# Mutating a minibinder against a bacterial EIIA protein

The starting design was a 63-residue minibinder that laid two helices and their connecting loop against its target, the ascorbate-specific PTS system EIIA component from Microbacteriaceae. All structures and binding effects here came from computation, not measurement.

Target sequence: MPLDALPDEAVTLHYRAASWREAVMEAGRALERIGAVDAVYSRRMVEQVDVLGPYIVIAPGIALAHARPGNDVFATGLSVVTLATPVAFGHRTNDPVSVVIGIAALRSSGHLDVVSGLADVLIRPDAVGALTAVRTLRGINAILTGSERK

Starting binder: MEEEEKQRERIEHFFALLEIYLSIEDDEPEDEYEKLFAEMNEEASETGKMSPKKIAKLLSYLI

A model of the two together, with the target as the first chain:
Amino acid sequence: MPLDALPDEAVTLHYRAASWREAVMEAGRALERIGAVDAVYSRRMVEQVDVLGPYIVIAPGIALAHARPGNDVFATGLSVVTLATPVAFGHRTNDPVSVVIGIAALRSSGHLDVVSGLADVLIRPDAVGALTAVRTLRGINAILTGSERK
Amino acid sequence: MEEEEKQRERIEHFFALLEIYLSIEDDEPEDEYEKLFAEMNEEASETGKMSPKKIAKLLSYLI
């Protein structure tokens, strides 16, 4: 199930973050911009990492910021933040992070396609490298939707 | 080759666990299941395995 293309508002390119907190907060602000969540959700994503550590850094350079569904989620959605300078999250093997993907999931439904679609993208061997090299919304959407230039 | 396959497996494990986590429909957070989720992700990332007992415990939050 391929992902839909992200709107411009869901993507922040070459963001200058001084810390992993700023990087995760920007992923949440992008979800706010597309109307998927409110600011409470953004703070919950940061709190998740504060409390549980950087388990969200799932591959070299990639973090998946998320929180449980709640009353602060109005639509299932994704955001992507590429970082101008990679940021340490404290992960033993996958630091530093160059891309933060934010995930908002509606309670009880609608998130399965997004979750499986994102998994299908990230298991491709070229996806992490491609995401860190991309400089445009079009390039990000080519990676996420599975549209390949031949 | 082996490194790419292991990265793929770790990503697959994370998303399998994420799907369970996002399916828990409890408004009252229990720190215990969130901690379990994070631990299982770290264990899967380090070992390539998911503990059947921990899977069963995590799934118990769905009922």

On the binder's first helix, Ile11, Phe14 and Phe15 covered a hydrophobic target surface that included Ile58, Leu64, Val115 and Leu122. The acidic loop ran past target Arg68 and Arg107, and the second helix rested on target Leu52 and Tyr55. Each trial mutated the incumbent, the best binder so far.

## Trial 1: p.Gln7Arg, p.Leu17Pro, p.Leu22Phe, p.Pro29Asn

Binder Leu22 sat against target Pro69, Ala105 and His111. Gln7 and Pro29 made glancing contacts, and Leu17 had no steady partner. Carrying these mutations, the binder was predicted to interact far more weakly than the incumbent. It could not be placed reliably, possibly because proline disrupted the first helix.

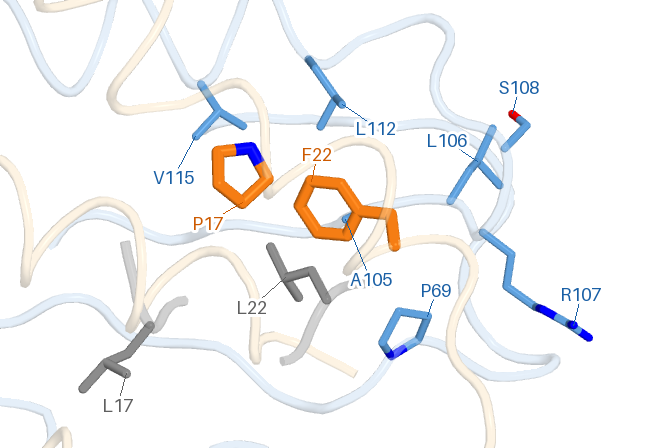
The p.Leu22Phe and p.Leu17Pro sites, with old side chains gray, new ones orange, and target residues including Pro69 and Ala105 blue. Dashes in these pictures mark polar contacts in a single prediction; the discussion ignores those that don't recur across predictions.

## Trial 2: p.Glu25Lys, p.Glu30Thr, p.Glu42Leu, p.Ser45Ala

The binder's loop residues Glu25 and Glu30 grazed target Arg107 and Arg68, respectively. On the second helix, Glu42 brushed target Tyr55, while Ser45 made no lasting contact. The model indicated greatly improved binding, and this variant became the incumbent.

Thr30 and Lys25 now hydrogen-bonded with target Arg68, the latter through the backbone. Leu42 settled against target Pro54 and Tyr55, whose rings plausibly suited leucine better than a charged group, while Ala45 stayed peripheral. No single mutation could be credited.

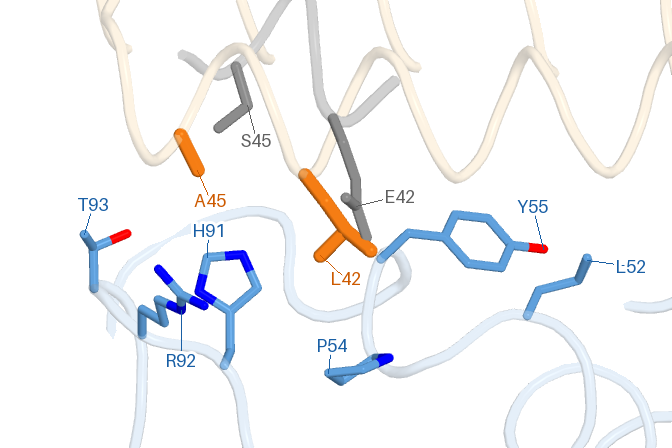
Binder p.Glu42Leu and p.Ser45Ala beside target Pro54, Tyr55 and His91.

## Trial 3: p.Leu18Tyr, p.Ala38Ile, p.Leu42Val, p.Ala45Ile

Binder Leu18 touched target His66, Ala38 and Leu42 met target Tyr55, and Ala45 skimmed target His91. With these mutations, the binder was expected to grip far worse. No dependable binding arrangement emerged; the larger residues at 18 and 38 may have crowded the interface.

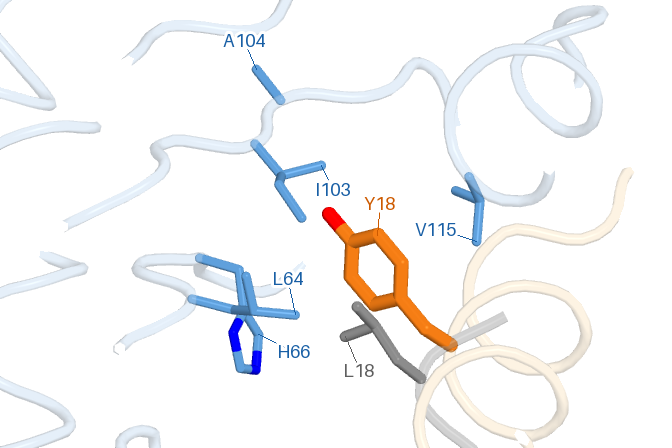
Binder p.Leu18Tyr with target Leu64, His66 and Ile103.

## Trial 4: p.Phe14Val, p.Asn41Leu

Binder Phe14 spanned target Tyr55, Ile58 and Leu64, while Asn41 just reached Tyr55. This variant's predicted affinity was far lower than the incumbent's. Val14 retained only target Ile58, although Leu41 engaged Tyr55 and Ile58. The new leucine apparently could not make up for the missing ring.

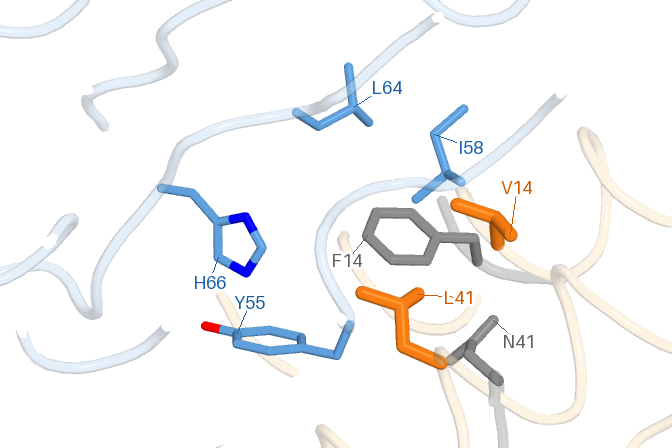
Binder p.Phe14Val and p.Asn41Leu near target Tyr55, Ile58 and Leu64.

## Trial 5: p.Ser23Met, p.Thr30Trp, p.Phe37Ile, p.Leu42Met

Binder Thr30 hydrogen-bonded to target Arg68, Phe37 and Leu42 leaned on target Tyr55, and Ser23 lacked a steady partner. With these changes, the computed interaction was far weaker. Trp30 still touched the arginine but lost the hydrogen bond, and Ile37 lost the tyrosine, which Met42 retained. Either loss could have mattered.

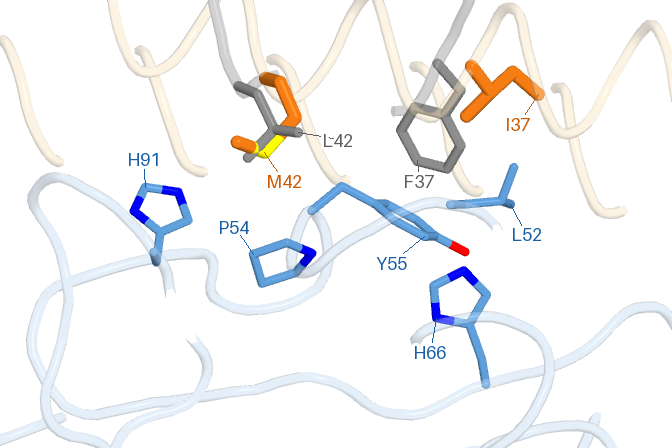
Binder p.Leu42Met and p.Phe37Ile with target Tyr55, His66 and His91.

## Trial 6: p.Phe15Lys, p.Glu19Tyr, p.Leu22Asp, p.Lys25Arg

Binder Phe15 covered the patch around target Val115. Glu19, Leu22 and Lys25 contacted target Leu112, Pro69 and Arg68, respectively. The model reported severely impaired binding and no trustworthy placement. Putting charges at 15 and 22, against largely nonpolar surfaces, was a likely cause.

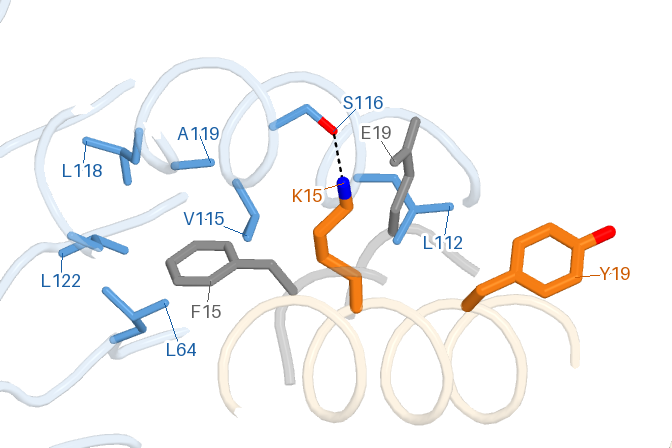
Binder p.Phe15Lys and p.Glu19Tyr beside target Leu112, Val115 and Leu122.

## Trial 7: p.Glu12Leu, p.Lys25Glu, p.Thr30Glu, p.Leu42Glu

On the binder's first helix, Glu12 grazed target Ile123. Lys25 and Thr30 held target Arg68, and Leu42 covered target Pro54 and Tyr55. The mutated binder was predicted to grip far worse.

Leu12 gained firmer contact with target Ile123, and Glu42 hydrogen-bonded to the Tyr55 backbone. However, positions 25 and 30 lost their hydrogen bonds, and binder Asp26 lost its salt bridge to target Arg107. Restoring the original glutamates probably undid the earlier gain.

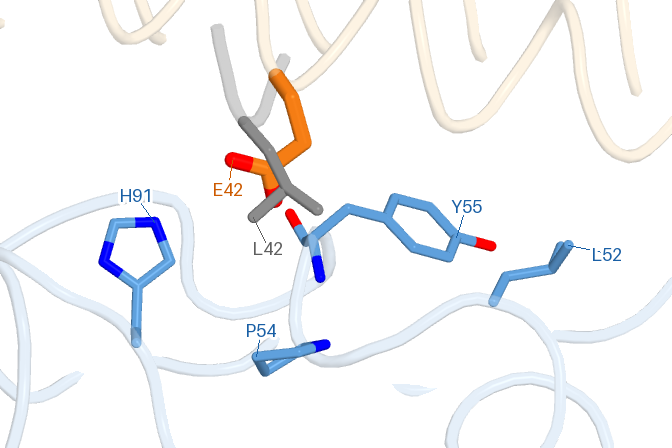
Binder p.Leu42Glu near target Pro54 and Tyr55.

## Trial 8: p.Glu12Leu, p.Glu28Val

Binder Glu12 lay at the edge of target Ile123, and the loop's Glu28 shared a backbone hydrogen bond with target Arg68. Modelled affinity was higher, making this variant the incumbent. Leu12 nestled against the isoleucine, while Val28 had no steady contact. The hydrophobic pairing offered a plausible explanation, though neither mutation was tested alone.

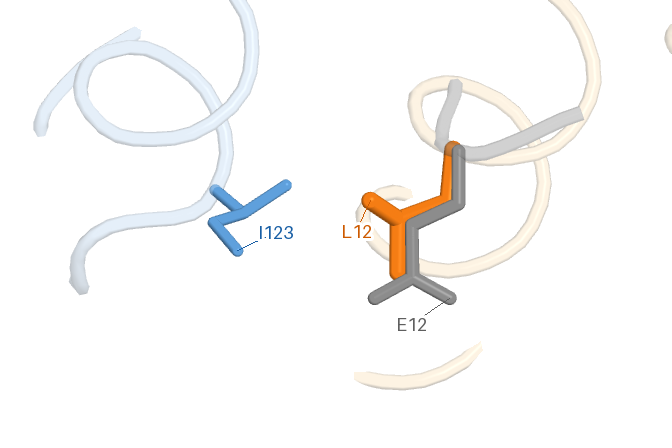
Binder p.Glu12Leu beside target Ile123.

## Trial 9: p.Phe37Trp

Binder Phe37, on the second helix, rested on target Tyr55. Carrying tryptophan there, the binder formed a weaker predicted interaction. Trp37 kept that contact and added a hydrogen bond to target His66, so its own contacts did not explain the decline.

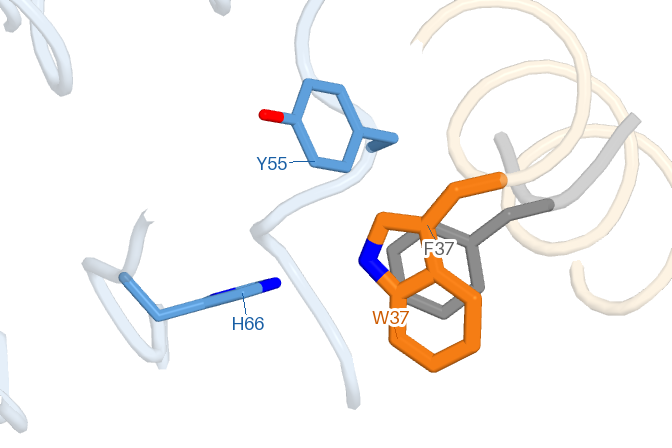
Binder p.Phe37Trp with target Tyr55 and His66.

## Trial 10: p.Leu18Phe, p.Glu19Asp, p.Leu22Lys, p.Lys35Arg

Binder Leu18 met target His66, Glu19 and Leu22 engaged target His111, and Lys35 brushed target Leu52. The model returned greatly impaired binding, with the binder's position uncertain. A partly buried charge at 22 or extra bulk at 18 might have been responsible.

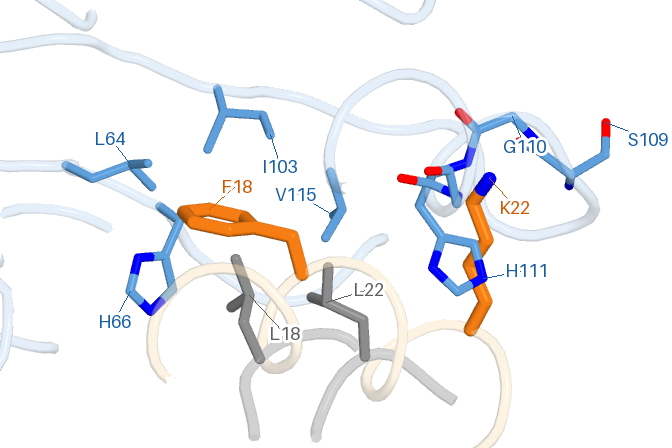
Binder p.Leu22Lys and p.Leu18Phe, overlaid on the earlier design's pose, with target His66, His111 and Val115.

## Trial 11: p.Leu12Tyr, p.Leu42Ser

Binder Leu12 and Leu42 lay against target Ile123 and Tyr55, respectively. With both replaced, the computed grip was far worse. Tyr12 found no steady partner and Ser42 scarcely reached the target tyrosine, suggesting that one or both leucine contacts mattered.

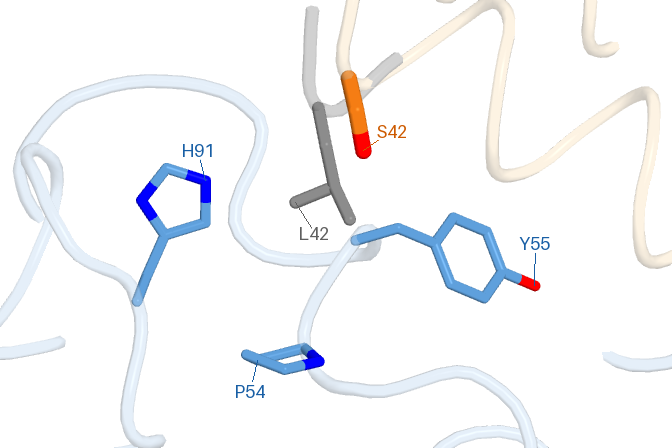
Binder p.Leu42Ser near target Pro54, Tyr55 and His91.

## Trial 12: p.Asp26Arg, p.Leu42Ser

In the binder's loop, Asp26 formed salt bridges with target Arg68 and Arg107, while Leu42 touched target Tyr55. The variant's expected affinity was far lower. Arg26 made only a backbone hydrogen bond with target Arg68, and Ser42 again made little contact. Reversing a charge beside arginines was probably costly, but its effect could not be separated from the serine's.

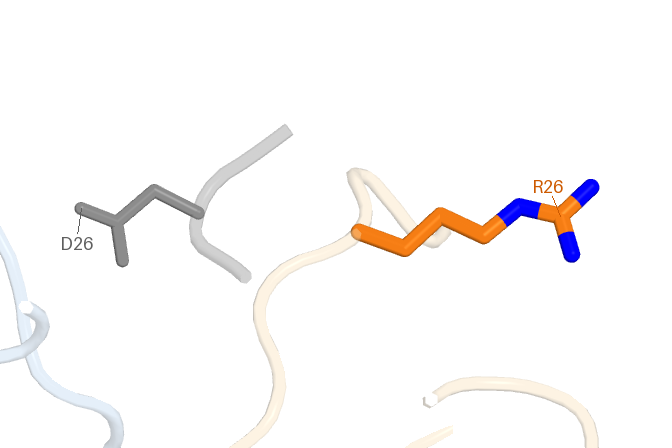
Binder p.Asp26Arg, with the old binder overlaid on the new pose and no target residue near enough to draw.

## Trial 13: p.Phe15Leu

Binder Phe15 touched target Ile58, Leu64, Val115, Leu118, Ala119 and Leu122. Carrying leucine instead, the binder had a stronger predicted interaction and became the incumbent.

Leu15 kept only target Val115 and Ala119, but binder Gln7, Ile11 and Phe14 gained contacts with target Ala59, Ile58 and Ile56, respectively. A smaller, still hydrophobic side chain may have let the helix settle closer to that target loop.

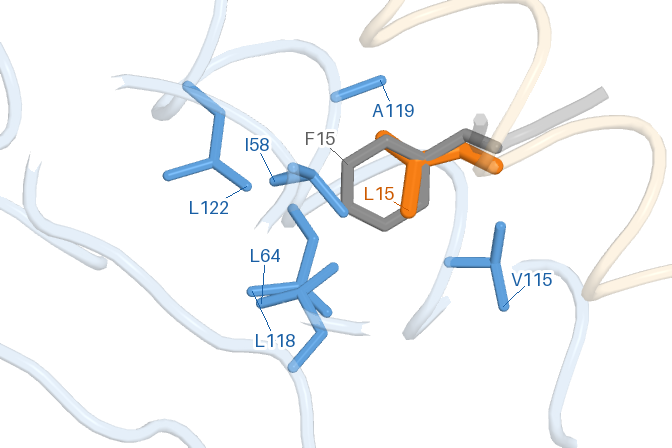
Binder p.Phe15Leu with target Leu64, Val115, Ala119 and Leu122.

## Trial 14: p.Leu12Phe, p.Phe14Asp, p.Leu15Lys, p.Ala45Leu

Binder Leu12, Phe14 and Leu15 covered target Ile123, Ile58 and Val115, among others, while Ala45 skimmed target His91. The model predicted sharply impaired binding and could not settle on a placement. Charges at 14 and 15 probably spoiled the hydrophobic face, since burying them means stripping away water.

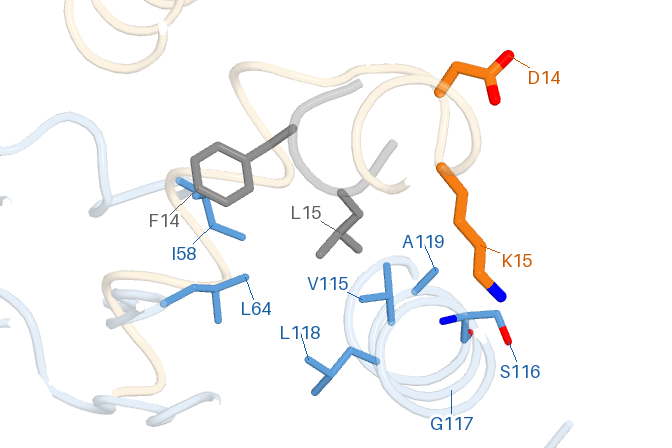
Binder p.Phe14Asp and p.Leu15Lys, overlaid on the earlier design's pose, with target Ile58, Leu64 and Val115.

## Trial 15: p.Phe37Trp, p.Asn41Met

Binder Phe37 leaned on target Tyr55, which Asn41 only grazed. With this pair, the binder was expected to grip worse. Both new residues contacted the tyrosine, and Trp37 again hydrogen-bonded to target His66. Binder Phe14, however, lost target Tyr55 and Ile56, hinting that added bulk disturbed the neighboring fit.

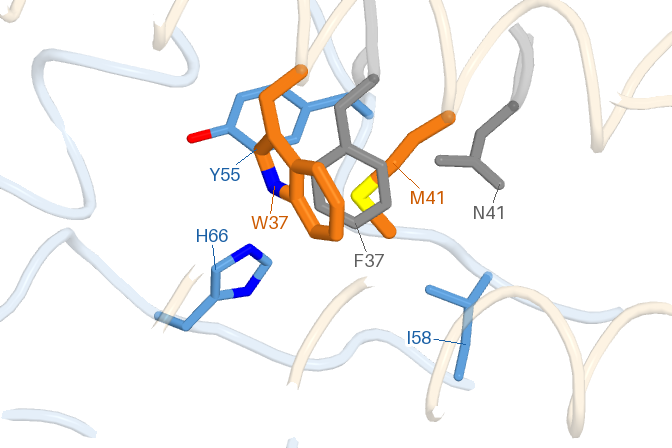
Binder p.Phe37Trp and p.Asn41Met near target Tyr55, Ile58 and His66.

## Trial 16: p.Leu22Phe

Binder Leu22 sat among target Pro69, Ala105 and His111. The variant's predicted affinity was similar, so the incumbent stayed. Phe22 additionally reached target His66, Ile103 and Val115 without evident benefit. The site apparently had room for a ring, which pointed to the other mutations as the trouble in trial 1.

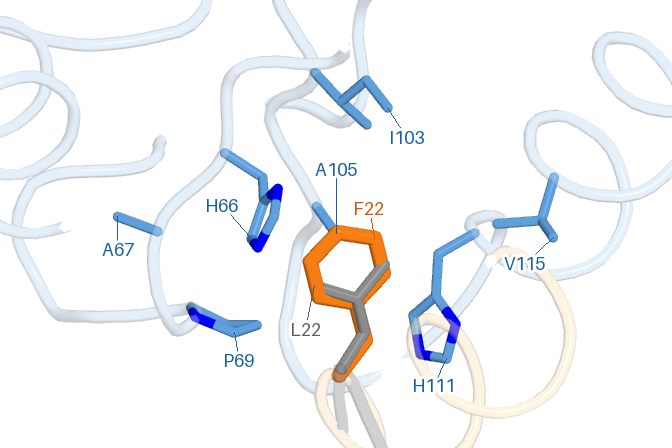
Binder p.Leu22Phe with target His66, Pro69, Ile103 and His111.

## The resulting design

The best design came from trial 13 and was predicted to bind far better than the start, with a confidently modelled interface. It carried p.Glu12Leu, p.Phe15Leu, p.Glu25Lys, p.Glu28Val, p.Glu30Thr, p.Glu42Leu and p.Ser45Ala.

Final binder: MEEEEKQRERILHFLALLEIYLSIKDDVPTDEYEKLFAEMNLEAAETGKMSPKKIAKLLSYLI

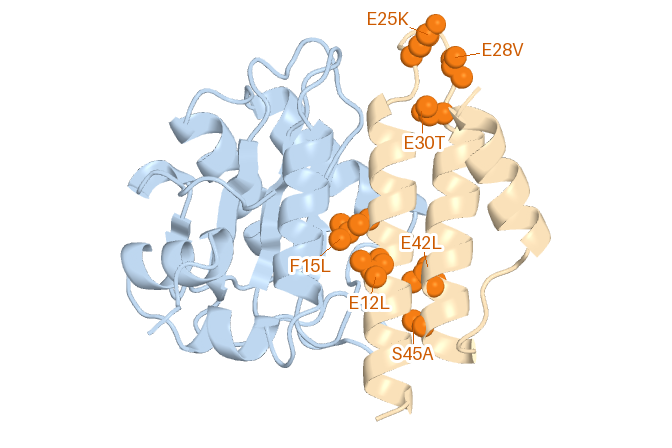
The whole final complex, with the target pale blue, the binder pale orange and side chains differing from the start as orange spheres.

## What this target wants

The predictions favored a hydrophobic first helix: Phe14 against target Ile58 and Leu64, with leucines at 12, 15 and 18 facing target Ile123, Val115 and His66. Leucine beat phenylalanine at binder position 15, whereas 22 accepted either. Around target Tyr55, the preferred designs had Phe37, a small Ala38 and a nonpolar Leu42.

Near the target's arginines, the predictions favored specific polar partners over a broadly acidic loop: binder Asp26 for Arg107, and Thr30 plus backbone hydrogen bonds for Arg68.

They disfavored tryptophan at binder position 37. On the less certain evidence of combined mutations, they also disfavored proline within the first helix, charges at 14, 15 or 22, valine at 14, and serine or glutamate at 42.